The target is the HTH-type transcriptional regulator MT1864/Rv1816-like C-terminal domain-containing protein from Protofrankia.

Target sequence: MAPVVVRDSAVSMMVVGTSRELGVSSGAPYHHFTDRAALFAAIVVDGHDLLFTRLDAARAGGSDAVAALRDLLVAYAGFAADHSAHMRVMLRPELAEPAAHPEVTAAGARPIELLRSTVLAAQDEGAVPPGDPEPVLQMFWSLAVGYVTLWLDGPVEARCTTLGTTPDEMSRRVASTVEELLRRPRA

Starting minibinder: MTREERKEILKNPEAFRDMVKKIFGDDFDDDEEEDLKLAFEALLSVDSEGAEEILSELQEALDNN

The two are predicted to dock like this:
Amino acid sequence: MAPVVVRDSAVSMMVVGTSRELGVSSGAPYHHFTDRAALFAAIVVDGHDLLFTRLDAARAGGSDAVAALRDLLVAYAGFAADHSAHMRVMLRPELAEPAAHPEVTAAGARPIELLRSTVLAAQDEGAVPPGDPEPVLQMFWSLAVGYVTLWLDGPVEARCTTLGTTPDEMSRRVASTVEELLRRPRA
Amino acid sequence: MTREERKEILKNPEAFRDMVKKIFGDDFDDDEEEDLKLAFEALLSVDSEGAEEILSELQEALDNN
């Protein structure tokens, strides 16, 4: 259904329950939860747009698909550092109620498709075995999210201080390690 | 309200809670308030067209009550 509220702003949902029409009845005791979900949905969409722009630029600069994969990991970590509030909201999908906000799902698909196309290119270049790309895609996605989660809300900052480095520099070393593993000959 | 004024409100828990009550009503707990604070931090950290549109709608809700 179209935006529930007045204009085509995603924020319109948070002022009036949806529209009218597909939303719960106006005046429901917990209407605030629906209004807040519209706010979070708009932030998630904005965050995915910012993320996609950064990832696309990083991918375009790589000399081959393995370098592009390396650079995507670095760019993701850099995005999280520069846009930590967006990242924290993006990592809590329940806040945006994506079932009621299909634009959230649509926006999130763009970074995933960019990663998928890069994995496919790595398969074409012989760096990743041919076949189903989805396990490799899931590996990269999980690595990126895991690193960022441990950075923003976990022990990575303290660990890096102990090791005499920073989370930003360590993210580059992690990405370089992934590149080295991909470039090793297969048995 | 300017972005600087909004940023100062974020630093003041009572002012922030008062602002959020005017926009969303007063039926929320501390966890929900913290989530809303995170949302405002995100909006004020960028100068995107999307963020400006959202801030404009929030300001309109605030001005109406």
């Amino acid at each position: 259904m179209a935006p529930v509220v007045v204009r085509d702003s995603a924020v319109s949902m948070m002022v009036v329950g949806t529209s009218r029409e597909l939303g719960v009845s106006s005046g429901a005791p917990y209407h605030h939860f629906t209004d807040r979900a519209a706010l979070f949905a708009a932030i998630v969409v904005d965050g995915h747009d910012l993320l996609f722009t950064r990832l696309d630029a990083a991918r375009a600069g790589g000399s081959d698909a393995v370098a592009a994969l390396r650079d995507l990991l670095v760019a993701y970590a850099g995005f999280a550092a520069d846009h930590s509030a967006h990242m924290r909201v993006m990592l809590r999908p329940e806040l945006a109620e994506p079932a009621a906000h299909p634009e959230v799902t649509a926006a999130g698909a763009r970074p995933i498709e960019l990663l998928r196309s890069t994995v496919l290119a790595a398969q074409d270049e012989g760096a990743v075995p041919p076949g189903d790309p989805e396990p490799v895609l899931q590996m990269f996605w999980s690595l990126a999210v895991g690193y960022v989660t441990l950075w923003l809300d976990g022990p990575v900052e303290a660990r890096c201080t102990t090791l005499g480095t920073t989370p930003d520099e360590m993210s580059r070393r992690v990405a370089s390690t992934v590149e080295e593993l991909l470039r090793r000959p297969r048995a | 309200m300017t972005r600087e004024e909004r940023k100062e409100i974020l630093k003041n828990p009572e002012a922030f809670r008062d602002m959020v009550k005017k926009i969303f009503g007063d039926d929320f707990d501390d966890d929900e308030e913290e989530d809303l604070k995170l949302a405002f931090e995100a909006l004020l950290s960028v100068d995107s067209e999307g963020a400006e549109e959202i801030l404009s709608e929030l300001q309109e809700a605030l001005d109406n009550n």

All structures and mutation effects here are computed predictions, not measurements.

Does predicted binding rise after F28W, at a binder loop residue that grazes target R36? No, it stays flat. The pose shifts, but tryptophan also only brushes R36, so the larger ring seems to add little.

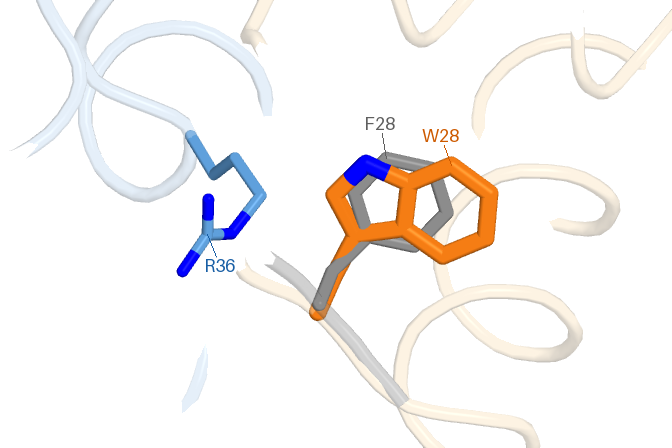
F28W near target R36, with the old side chain gray, the new one orange and target residues blue. The close-ups each come from a single predicted structure, whose polar contacts are dashed; only those that persist from model to model count as bonds in the text.

Would you expect E57G/A61S, at two binder helix 4 residues with no steady target contact, to destabilise the complex? No, the complex is predicted to be stabilised, and this mutant becomes the running best. Both new residues lightly touch target H32 and F33, S61 also reaches H31, and binder L58 now packs against target L39. The helix may settle closer to the target, though neither mutation can be credited alone.

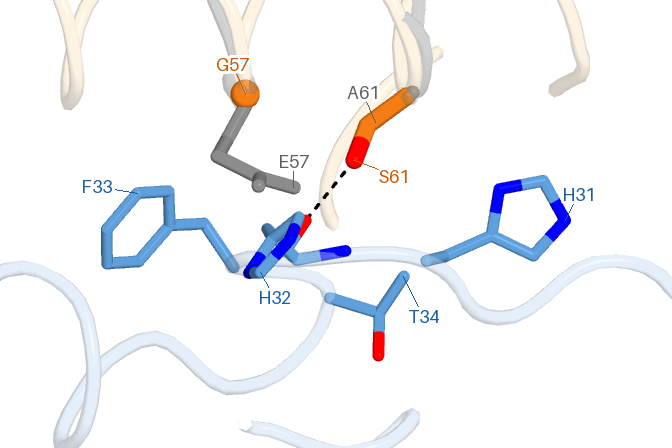
E57G/A61S beside target H31, H32, F33 and T34.

Binder E32 forms a salt bridge with target R36, and binder G50 grazes target D46. Is E32Q/G50P a worse binder than the running best? No, it is predicted to bind about the same. Q32 only brushes R36, P50 still grazes D46, and the shifted pose loses binder L58's contact with target L39. The salt bridge appears dispensable in this mutant.

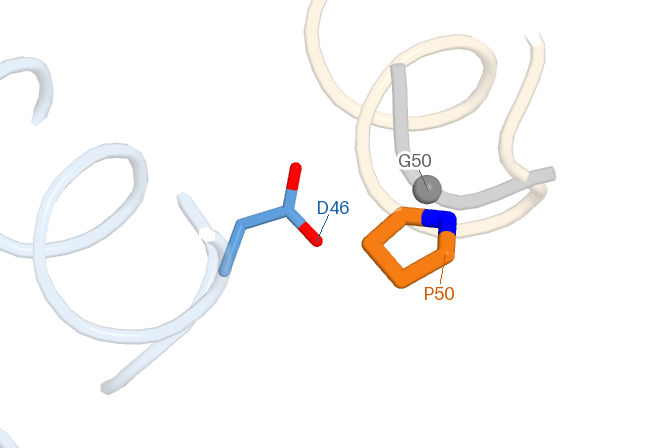
G50P beside target D46.

How would G50P/N64A change engagement, given that binder G50 skims target D46 and binder N64 has no steady partner? Predicted engagement is unchanged. P50 stays marginal and A64 finds no partner either, which suggests that neither position contributes much at this stage.

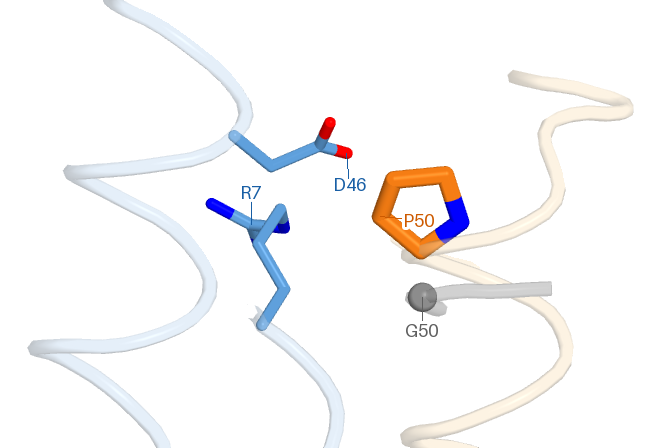
G50P with target R7 and D46.

Binder V46, in the loop after helix 3, packs against target H86. Does V46G gain or lose affinity? It loses a great deal of predicted affinity, and no reliable pose emerges. Glycine removes the branched nonpolar side chain that rests on the histidine and may also loosen the loop.

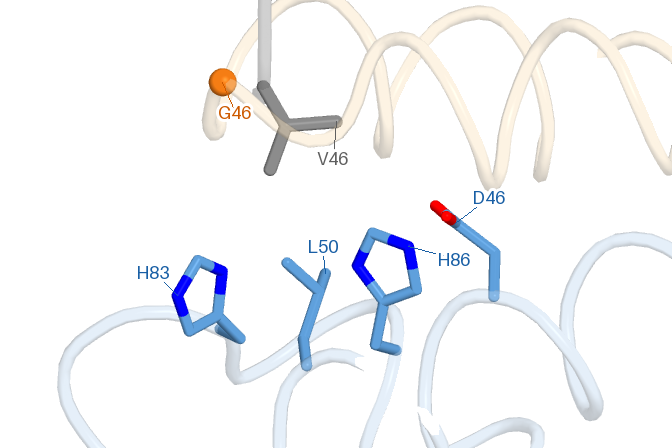
V46G laid onto the earlier pose, near target D46, L50, H83 and H86.

Does the binder bind better with I23N, at a helix 2 residue that just brushes target F33? No, it is predicted to bind far worse. The pose shifts, N23 grazes target H32, and binder F24 loses its packing on target D35. So slight an original contact hardly explains the drop; isoleucine may instead support the binder's own fold.

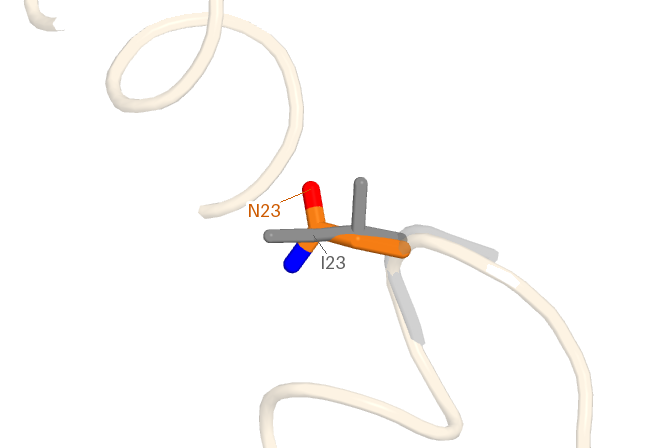
I23N, with no target residue close enough to be drawn.

Binder E32 pairs with target R36, and binder A42 in helix 3 packs against target A85 and H86. Does binding rise after E32K/A42L? No, predicted binding falls steeply, with no dependable pose. Lysine could repel the arginine, and leucine could overfill a spot that fits alanine, but their effects cannot be separated.

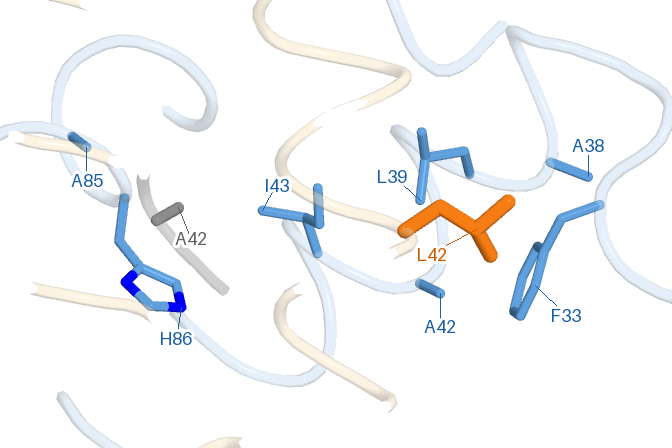
A42L laid onto the earlier pose, among target residues including L39, I43, A85 and H86.

Binder F24 packs on target D35, R36 and L39, while binder D35 lies against target F40 and L95 and forms a salt bridge with R92. Would you expect F24V/D35E to destabilise the complex? Yes, it is predicted to be strongly destabilised. E35 keeps those partners, but V24 moves to target H32. In the shifted pose, binder E32 gains packing on target R36, while binder I54 and L58 leave target F33 and L58 leaves L39. Losing the aromatic ring is a plausible cause, although the longer acid may contribute.

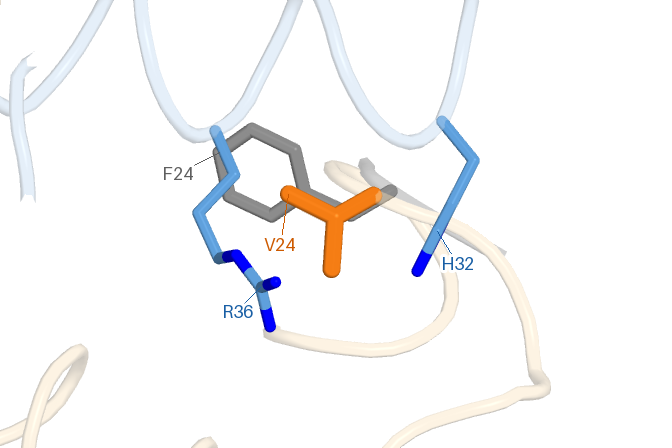
F24V near target H32 and R36.

Is the binder worse than the running best after A39M/A42K, which replaces alanines packed against target L39 and F40, and A85 and H86, respectively? Yes, it is predicted to bind much worse, and no convincing pose is found. Either long side chain could prevent helix 3 from lying close to the target.

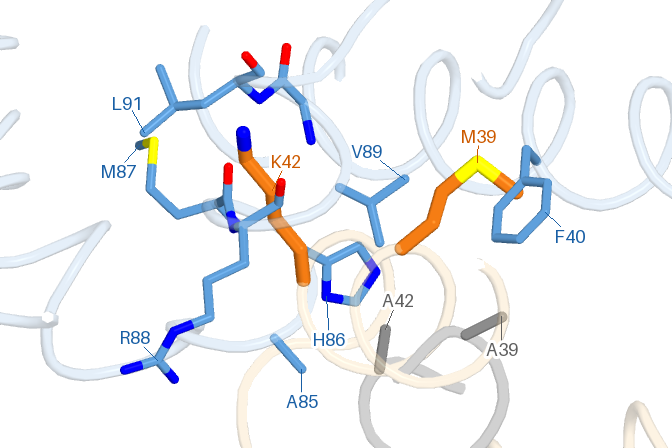
A39M/A42K laid onto the earlier pose, near target residues including F40, A85, H86 and V89.

Binder D35 pairs with target R92 and packs on F40 and L95, while binder G57 skims target H32 and F33. How would D35H/G57W change engagement? It weakens predicted engagement. H35 keeps the packing but trades the salt bridge for a hydrogen bond. W57 rests on target D35, and the pose shifts, taking binder I54 and L58 off target F33. The lost charge, the bulky ring or both could be responsible.

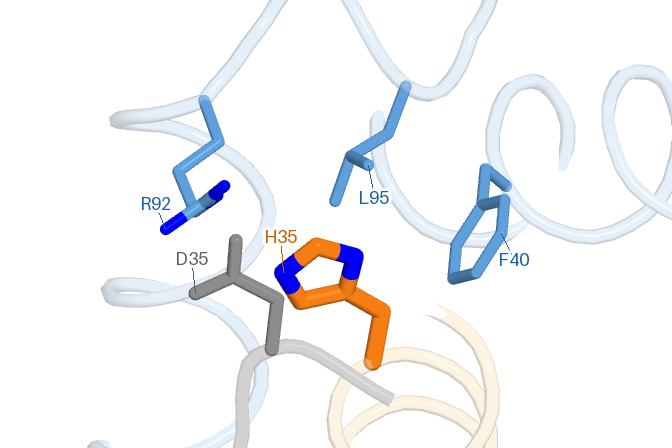
D35H with target F40, R92 and L95.

Binder S61 lightly touches target H31, H32 and F33. Does S61Y gain or lose affinity? It loses predicted affinity. Tyrosine finds no steady partner, and in the altered pose binder I54 and L58 lose target F33, with L58 also losing L39. The ring is probably too large for helix 4 to keep its place.

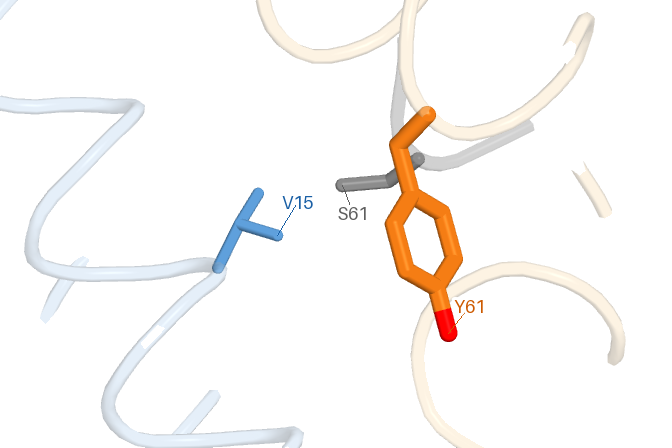
S61Y with target V15.

Does the binder bind better with L36E/L58F, where its L36 packs on target R36 and F40 and its L58 on target F33 and L39? No, the prediction is far worse. E36 gains a salt bridge with R36 but leaves F40, and F58 keeps only L39. As the pose shifts, binder F24, L38 and I54 lose target L39, V89 and F33, respectively. The new charge pair apparently cannot offset the lost nonpolar packing, whichever mutation causes it.

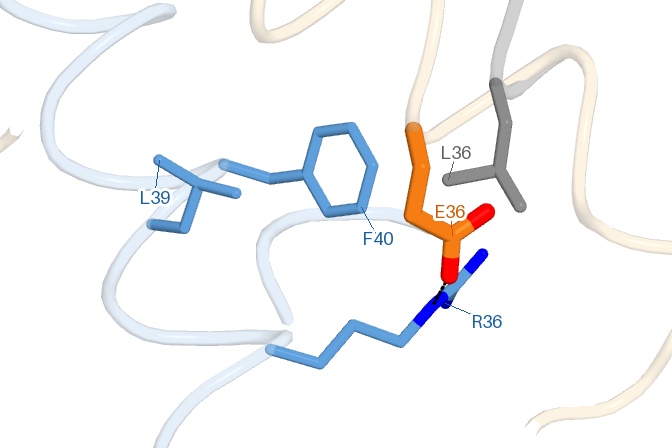
L36E beside target R36, L39 and F40.

Does binding rise after G57I, where the binder's glycine only skims target H32 and F33? Yes, predicted binding rises, and G57I joins A61S in the running best. I57 packs against target H31, H32 and F33, binder E60 gains a hydrogen bond to the H31 backbone, and binder N64 packs on target Y30. Isoleucine likely supplies a nonpolar surface that fits these rings, and may steady the helix better than glycine.

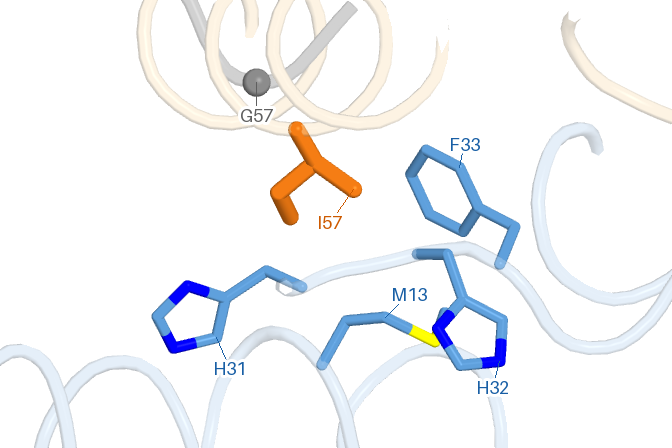
G57I with target M13, H31, H32 and F33.

Would you expect L38D, at a binder helix 3 residue packed against target A85, R88 and V89, to destabilise the complex? Yes, a large loss of stability is predicted. Aspartate only grazes those residues and forms no salt bridge with R88. A short, charged side chain probably suits this largely nonpolar contact poorly.

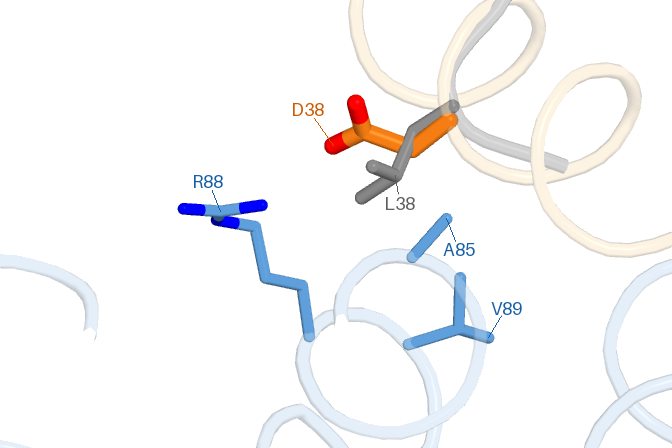
L38D beside target A85, R88 and V89.

Is the binder worse than the running best after D29S, at a loop residue with no steady target contact? No, it is predicted to bind about the same. Serine also stays clear of the target, so the charge here seems unimportant.

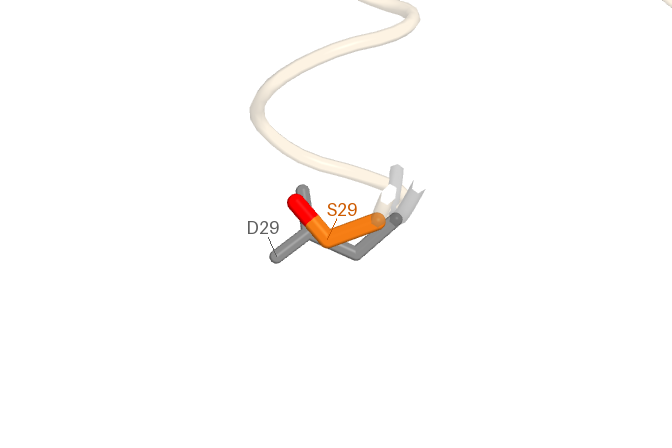
D29S, with no target residue within drawing range.

Binder F28 brushes target R36, and binder A39 packs on target F40. How would F28R/A39W change engagement? It sharply weakens predicted engagement, leaving no trustworthy pose. Tryptophan may crowd F40, while arginine may be repelled by R36; the pair does not reveal which matters more.

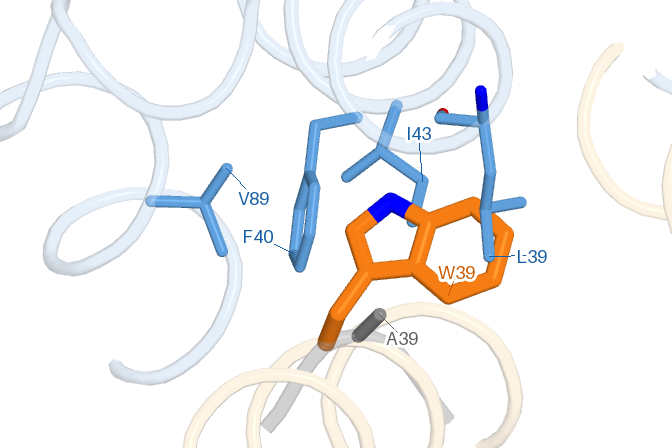
A39W laid onto the earlier pose, near target L39, F40, I43 and V89.

The best design overall carries E57I/A61S relative to the start and is predicted to bind better, with a confidently modelled interface.

Final sequence: MTREERKEILKNPEAFRDMVKKIFGDDFDDDEEEDLKLAFEALLSVDSEGAEEILSILQESLDNN

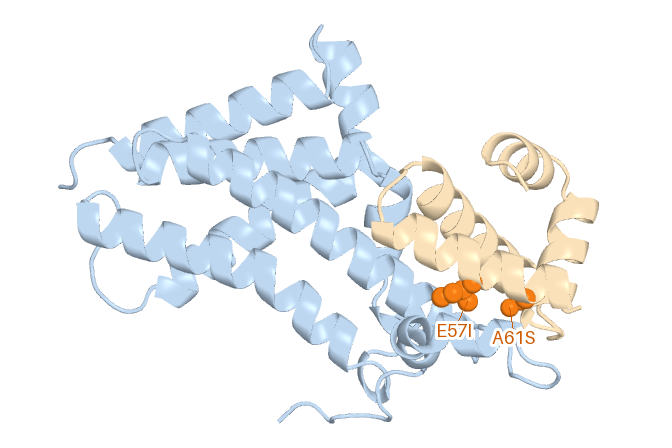
The whole final complex, with the target pale blue, the binder pale orange and side chains that differ from the start as orange spheres.

What does this target want from a binder? The predictions favor close nonpolar packing: binder L38 on target A85, R88 and V89, binder V46 on target H86, and binder I57 on the target's H31–F33 loop. Binder F24, L36, I54 and L58 add packing around target F33, R36, L39 and F40. The predictions also favor keeping I23 and a small residue at binder position 61. Alanines at binder positions 39 and 42 look safest, though larger residues were tried only in double mutants.

Around this core, binder D35 pairs with target R92, binder D26 and E32 with target R36, and binder S48 and E60 hydrogen-bond to target D46 and H31, respectively. Binder positions 28, 29, 32 and 50 tolerate at least some change. The predictions argue against trading nonpolar packing for charge, stripping the side chain from V46, or adding bulk where the binder's helices already lie close to the target.